Engineer: The target is a DNA-binding helix-turn-helix protein from Bacillota, and its site mixes greasy side chains with charges and exposed backbone. How does a binder cover the former without stranding polar groups away from water? Our minibinder has 83 residues.

The target sequence: MFATRYKNIGLKIAYYRKKKGYTQAELAERIGMSAAYLGQIERGNRGNSFSLETLYQIADALEIDVNLLIKNEMLA

The starting binder: HNKKLERVKEIIKDTIDLIINIILLFVPTIKNLIKEYKDKLKSGKGDPKDIIKEFIERVRRETIIFLKVIKDVLINFREELAQ

This is the structural model for those sequences.
């Protein structure tokens, strides 16, 4: 139902992860999830399968405000 | 004069949209937890009391995070209006 929203969140996660200098494996390890799962989140393929807690944990590991991932505005 | 009013309208709209987005992430999270723990109870594995206790704790944790994120949105909203 909200596929575009989850795809946009995933794109933002990838952007901030790369900006931080992390591979998917490195970020996934810091959070305690599999690299495959993080990869699915970044591609928007796990739409309604991840929690707000998961998103908060990702933002915390990237040292950003979780609302940067959630807001409608895309990256500059 | 009119330009300032339009900026305020935009800030309000963006804040409402952000709150809606947070709710749209929170609701499926709770729905998925309900399904997960319903399936655990149906499986017959483990003590039902422990399963229900774990469910309540996970819901509590998600709710605390939800409220924390909403609070941060409202703080940012206040700060944007002050500028």
């Amino acid at each position: 139902m909200f596929a575009t929203r989850y795809k946009n969140i995933g794109l933002k996660i990838a952007y901030y992860r790369k900006k931080k200098g992390y591979t998917q494996a490195e970020l996934a390890e810091r959070i305690g999830m599999s690299a495959a799962y993080l990869g699915q989140i970044e591609r928007g393929n796990r739409g309604n399968s991840f929690s707000l807690e998961t998103l908060y944990q990702i933002a915390d590991a990237l040292e950003i405000d979780v609302n940067l991932l959630i807001k409608n505005e895309m990256l500059a | 004069h009119n330009k300032k009013l339009e900026r305020v309208k935009e800030i309000i709209k963006d804040t409402i949209d952000l709150i809606i987005n947070i709710i749209l992430l929170f609701v499926p999270t709770i729905k998925n937890l309900i399904k997960e723990y319903k399936d655990k109870l149906k499986s017959g594995k483990g003590d039902p009391k422990d399963i229900i206790k774990e469910f309540i704790e996970r819901v509590r944790r998600e709710t605390i995070i939800f409220l924390k994120v909403i609070k941060d949105v409202l703080i940012n909203f206040r700060e944007e209006l002050a500028q």

Analyst: Comparing each mutant with the template, the best binder so far, offers clues. Every structure and outcome here is computed, and none is measured.

Engineer: Would L18D+V69Q hurt the binder's grip?

Analyst: Yes, predicted binding is far weaker. In the template, Leu18 rests against the target's Asn67, Ile70 and Lys71, and Val69 against the target's Tyr56 and Val66. The mutant has no reliable placement, perhaps because polar groups are costly to bury there.

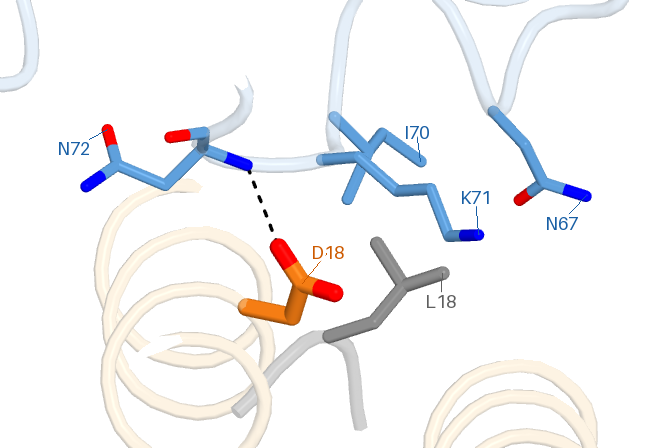
L18D near target Asn67, Ile70 and Lys71, with the old side chain gray, the new one orange and target residues blue. Dashes in these pictures mark polar contacts in a single prediction; only those that persist from model to model count as bonds in the text.

Engineer: How does T29L alter the interaction?

Analyst: It is predicted to be greatly diminished. Binder Thr29 touches target Ser51 and hydrogen-bonds to the backbone of target Leu52. Leucine cannot make that bond, and its shape may offer nothing in return, though its contacts are uncertain.

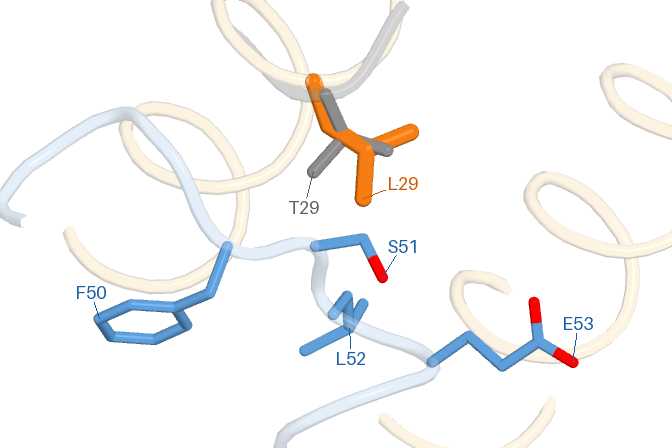
T29L laid onto the template's pose, beside target Ser51 and Leu52.

Engineer: Is D17L+V69F bad news for binding?

Analyst: Yes, binding is expected to weaken. Binder Asp17 only grazes target Asn72, while binder Val69 meets target Tyr56 and Val66. Phenylalanine may be too bulky there, but the complex is uncertain and either edit could be responsible.

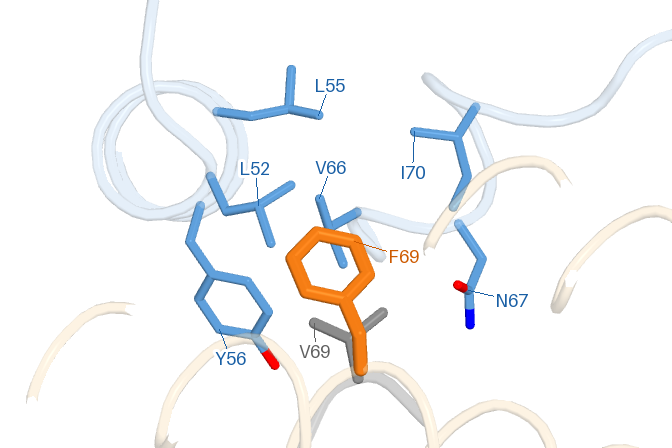
V69F with target Tyr56, Val66 and Asn67.

Engineer: True or false: N21Q+L24W+E62M strengthens binding.

Analyst: False; predicted binding falls sharply. Binder Asn21 hydrogen-bonds to the target's Arg5, Asn72 and Ile70 backbone, and binder Glu62 to the target's Ser51 and Glu53 backbone. Binder Leu24 covers target Phe2. No dependable complex emerges, possibly because glutamine overreaches and methionine cannot replace a carboxylate's bonds.

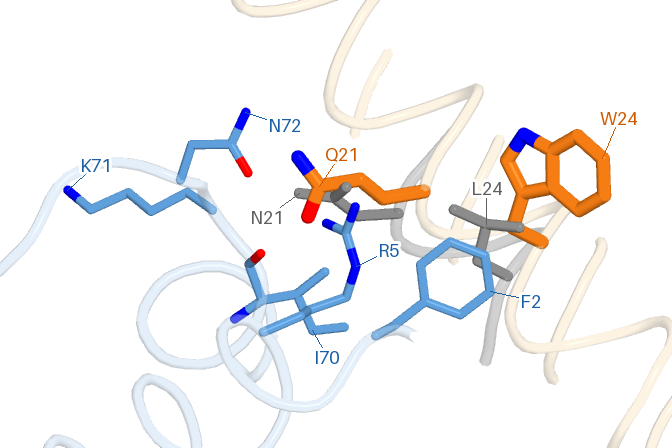
N21Q+L24W overlaid on the template's pose, near target Phe2, Arg5 and Asn72.

Engineer: Would E62F loosen the binder's hold?

Analyst: Yes, severely, according to the prediction. Binder Glu62 lies near the like charge of target Glu53, yet accepts hydrogen bonds from that residue's backbone and from target Ser51. The mutant cannot be placed with confidence, suggesting those bonds outweigh any repulsion.

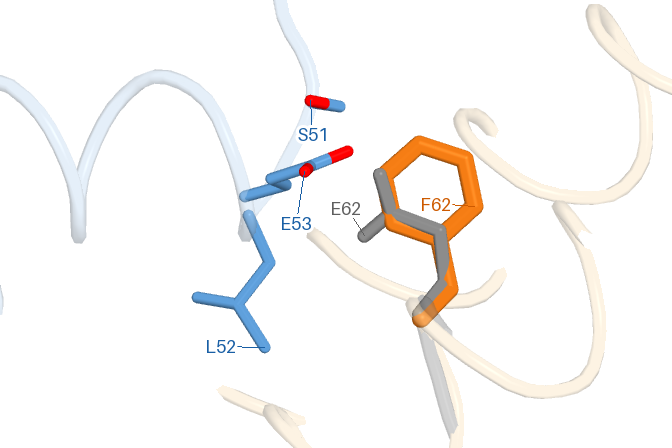
E62F superimposed on the template's pose, beside target Ser51, Leu52 and Glu53.

Engineer: State how V73A alters the interaction.

Analyst: The modelled interaction is enhanced, and this mutant becomes the template. Both valine and alanine, on the binder's second helix, merely brush target Asn67. However, the backbone of binder Val69 gains a hydrogen bond to that asparagine, so the smaller side chain may allow a closer fit. Binder Asp14 also loses its like-charge approach to target Glu73, although another appears between binder Asp72 and target Asp65.

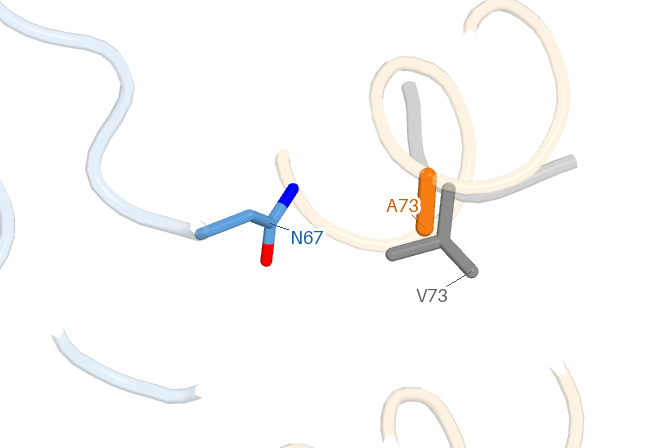
V73A beside target Asn67.

Engineer: Is N21I+I65V bad news?

Analyst: Yes, predicted binding is much worse. Binder Ile21 leans on target Arg5 and Ile70 without any of asparagine's hydrogen bonds. Binder Val65 keeps isoleucine's partners, target Leu52, Glu53 and Tyr56. The lost bonds seem the likelier cause, though neither edit is isolated.

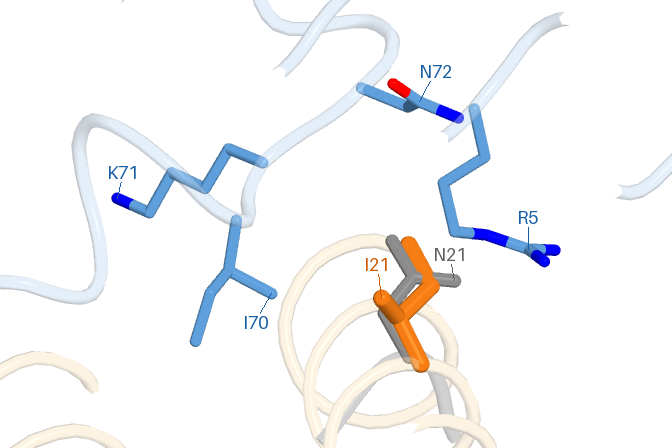
N21I with target Arg5, Ile70 and Asn72.

Engineer: True or false: N21Q+E62G+I65F tightens binding.

Analyst: False; computed binding is far weaker. In the binder, the edits lengthen the hydrogen-bonding Asn21, remove the Glu62 carboxylate and enlarge Ile65, which sits against target Leu52, Glu53 and Tyr56. Glycine may also destabilize the helix, but there is no trustworthy arrangement to inspect.

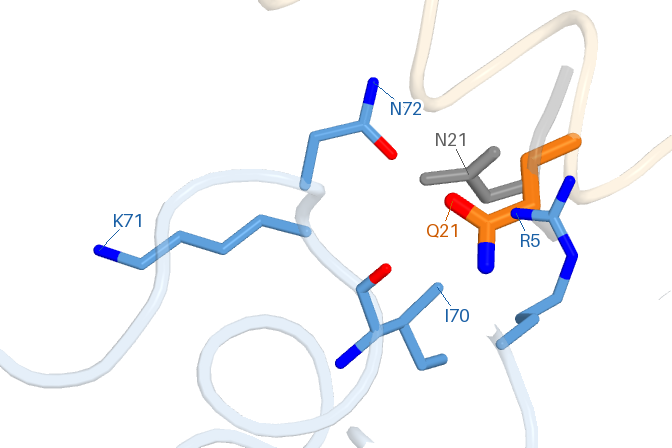
N21Q laid onto the template's pose, near target Arg5, Ile70 and Asn72.

Engineer: Would T29I+E62G+F66L hurt the grip?

Analyst: Yes, a large loss is predicted. Binder Thr29 and Glu62 hydrogen-bond to the target backbone at Leu52 and Glu53, and binder Phe66 contacts that same leucine. The mutant's placement is unresolved, and removing both polar side chains may leave that backbone without partners.

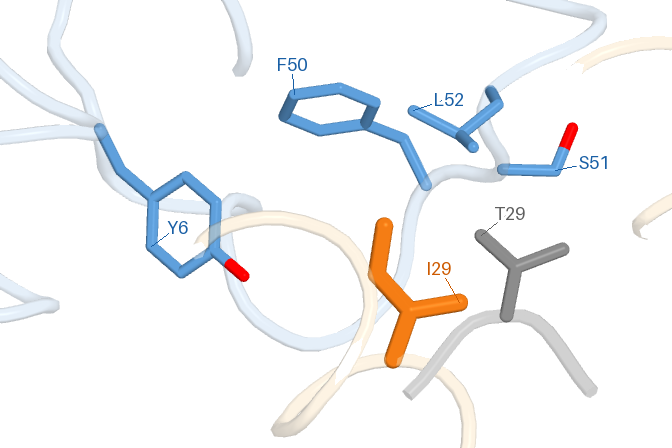
T29I with target Phe50, Ser51 and Leu52.

Engineer: What does R61Y do to the interaction?

Analyst: It diminishes it in the prediction. Binder Arg61 forms a salt bridge with target Glu53, whereas tyrosine only lies against it. Binder Glu62 also loses its bond to target Ser51, and binder Glu62 and Ile65 stop packing against Glu53. The positive charge probably steadies this whole patch.

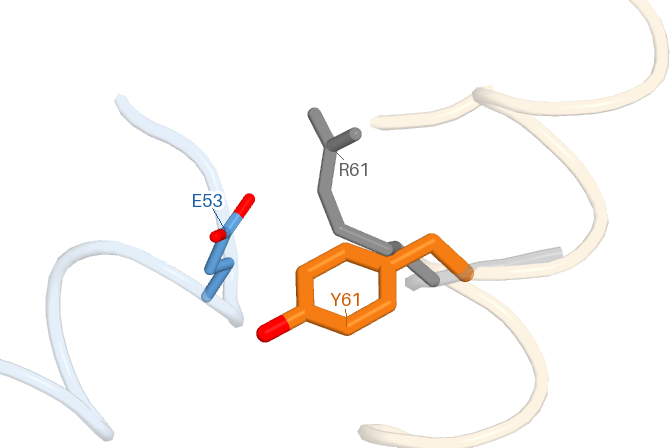
R61Y beside target Glu53.

Engineer: Is L25P bad news for binding?

Analyst: Yes, expected binding drops steeply. Binder Leu25 nestles among the target's Tyr6, Ile9, Leu52 and Ile70. Proline yields no convincing complex; with less reach and no backbone amide hydrogen, it likely underfills this patch and distorts the first helix.

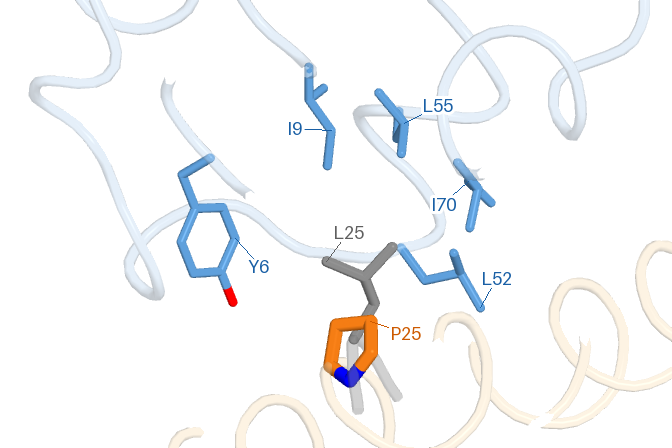
L25P overlaid on the template's pose, among target Tyr6, Ile9, Leu52 and Ile70.

Engineer: True or false: I22G+L25W+P28T strengthens binding.

Analyst: False; modelled binding is far poorer. Binder Ile22 covers target Ile70, binder Leu25 fills the adjoining hydrophobic patch, and binder Pro28 meets target Asn48. Glycine may leave a gap and tryptophan may crowd its neighbours, but the new contacts cannot be established.

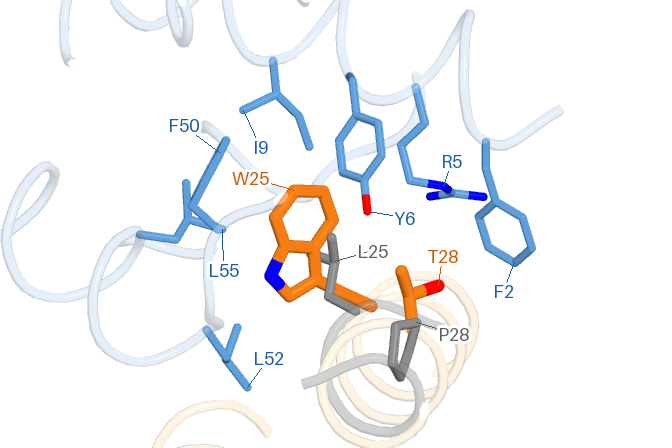
L25W+P28T with target Phe2, Tyr6, Ile9 and Leu52.

Engineer: Would N21S+L24D+V69S weaken the hold?

Analyst: Yes, it is predicted to. Binder Ser21 keeps only the bond to target Arg5, and binder Ser69 bonds to target Tyr56 but gives up target Val66 and Asn67. Binder Asp24 retains target Phe2 and adds a salt bridge to Arg5. That apparently cannot repay the losses, which include the bonds from binder Thr29 and Glu62 to the target backbone.

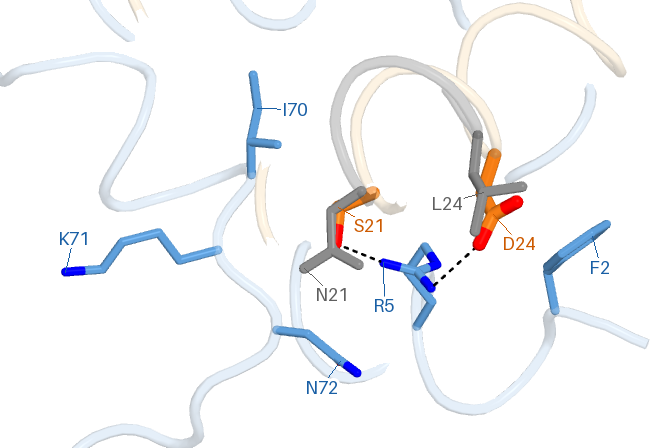
N21S+L24D near target Phe2, Arg5 and Asn72.

Engineer: How does E62Y+D72Y change the interaction?

Analyst: The computed interaction is greatly diminished. Binder Glu62 and Asp72 sit near like charges, target Glu53 and Asp65, but Glu62 also supplies hydrogen bonds. No clear binding position emerges, and the result with E62F suggests that a ring at 62 could explain this alone.

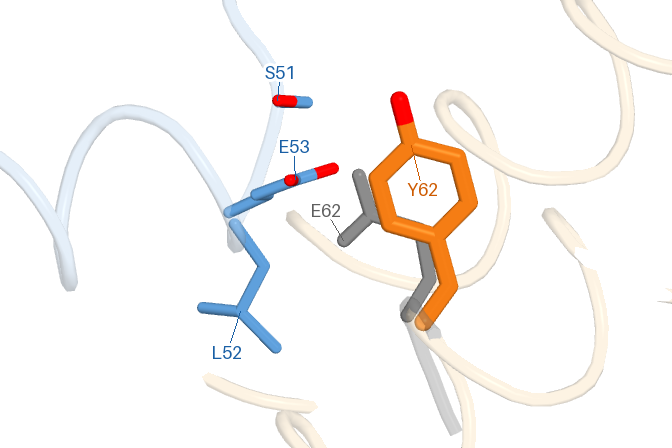
E62Y beside target Ser51, Leu52 and Glu53.

Engineer: Is T29F+D72S bad news?

Analyst: No, predicted binding improves, and both edits join the template. Binder Phe29 trades threonine's bond to the target backbone for packing along the target loop at Ser49, Phe50 and Ser51. A flat ring may cover that loop as leucine cannot. Binder Ser72 removes the like charge near target Asp65 and hydrogen-bonds to target Asn67. Either edit could drive the gain.

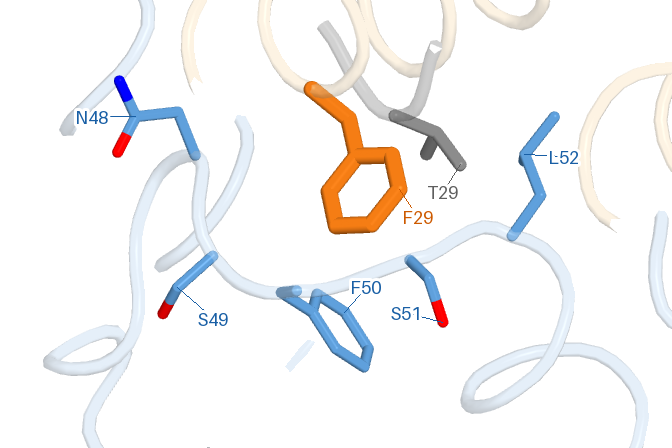
T29F with target Ser49, Phe50 and Ser51.

Engineer: True or false: L25I+A73T improves binding.

Analyst: False; it is expected to get weaker. Binder Ile25 picks up target Leu55 but loses target Arg5 and Tyr6, perhaps because it branches nearer the backbone. Binder Thr73 bonds to target Asn67 while binder Ser72 lets go of it, so that bond is only an exchange.

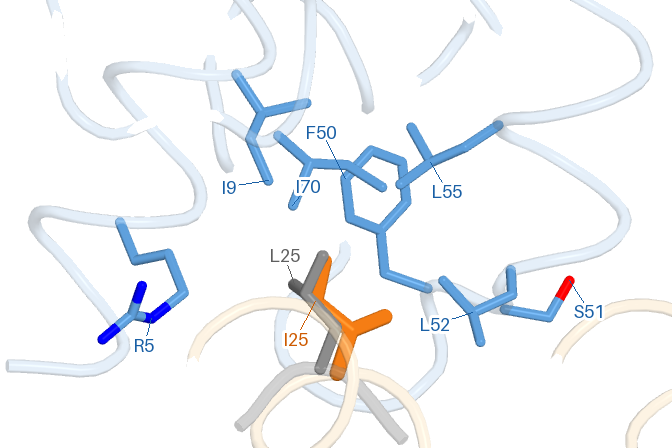
L25I among target Ile9, Leu52, Leu55 and Ile70.

Engineer: Would E10K+P28N+N32H hurt the grip?

Analyst: No, the predicted grip improves, making this the template. Binder Pro28 only skims target Tyr6 and Asn48, whereas Asn28 contacts target Phe2 and bonds through its own backbone to Asn48. Binder His32 keeps asparagine's contact with target Asn48 and adds Ser49. Binder position 10 has no lasting contact either way, so better loop coverage is a plausible explanation, though no edit is isolated.

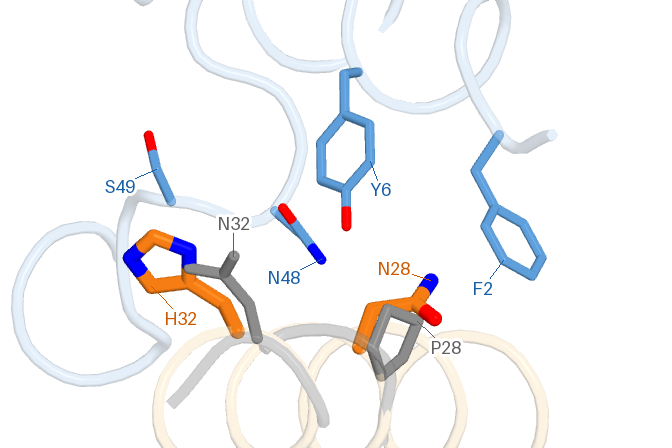
P28N+N32H with target Phe2, Asn48 and Ser49.

Engineer: State how I22T alters the interaction.

Analyst: The modelled interaction is diminished. Binder Ile22 presses on target Ile70, which the smaller, polar threonine scarcely reaches. Binder Asn21 also loses its bonds to the target's Ile70 backbone and Asn72, and binder Val69 its bond to target Asn67. Hydrophobic packing seems to keep those polar partners aligned.

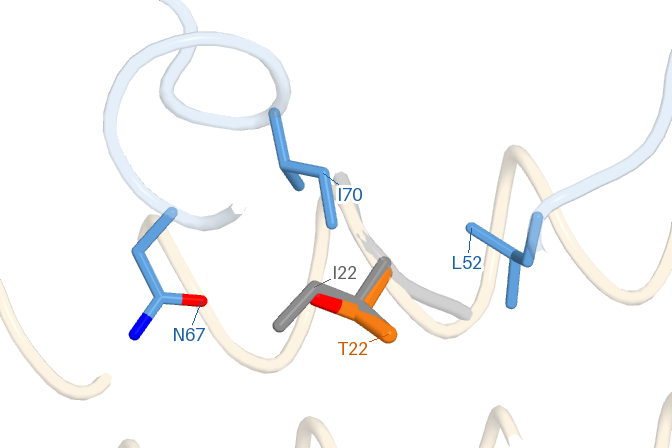
I22T near target Leu52, Asn67 and Ile70.

Engineer: Is L24V+F26M+S72N bad news?

Analyst: Neither good nor bad: predicted binding is about the same, so the template stays. Binder position 24 shifts from target Phe2 to Arg5, and binder Met26 keeps phenylalanine's contact with target Leu52. Binder Asn72 loses serine's bonds to target Asp65 and Asn67; the contacts don't explain why there is no net cost.

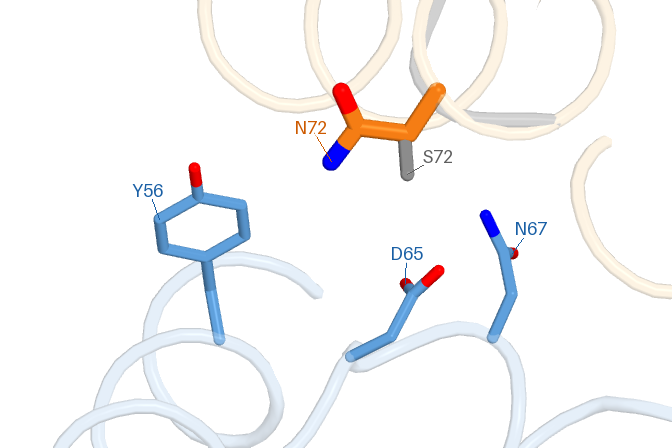
S72N with target Tyr56, Asp65 and Asn67.

Engineer: Which design ranks best overall?

Analyst: The one carrying E10K+P28N+T29F+N32H+D72S+V73A. It is predicted to bind far better than the start, with a confidently modelled interface.

Its sequence: HNKKLERVKKIIKDTIDLIINIILLFVNFIKHLIKEYKDKLKSGKGDPKDIIKEFIERVRRETIIFLKVIKSALINFREELAQ

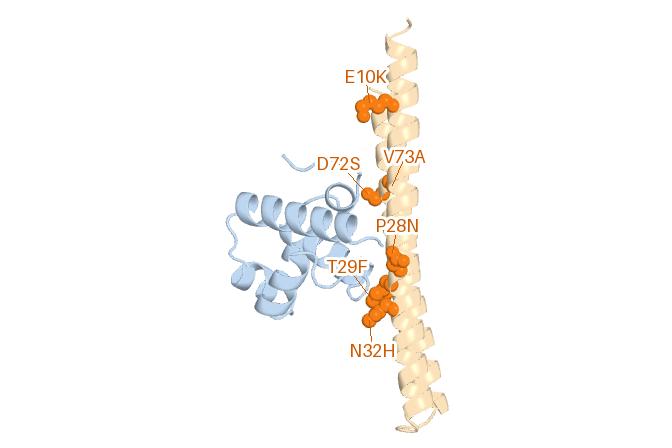
The whole final complex, with the target pale blue, the binder pale orange and side chains that differ from the start as orange spheres.

Engineer: What does this target want from a binder?

Analyst: The predictions favor a closely fitted hydrophobic centre. The binder's Leu18, Ile22, Leu25, Ile65, Phe66 and Val69 cover a target surface built around Ile9, Leu52, Tyr56 and Ile70. Beside it, they favor specific polar binder residues: Asn21 for its hydrogen bonds, Glu62 facing exposed target backbone, and Arg61 pairing with target Glu53.

At the binder's edges, they favor small Ala73, aromatic Phe29 together with neutral Ser72, and Asn28 with His32 along the target's loops, although those pairs are supported only by combined edits. Binder positions 24, 26 and 72 appear to tolerate modest changes.

The predictions argue against leucine at binder position 29, proline at 25, polar replacements in the centre and, less certainly, larger rings there. They also argue against exchanging binder Asn21 or Glu62 for something greasy, even though that glutamate sits beside a like charge.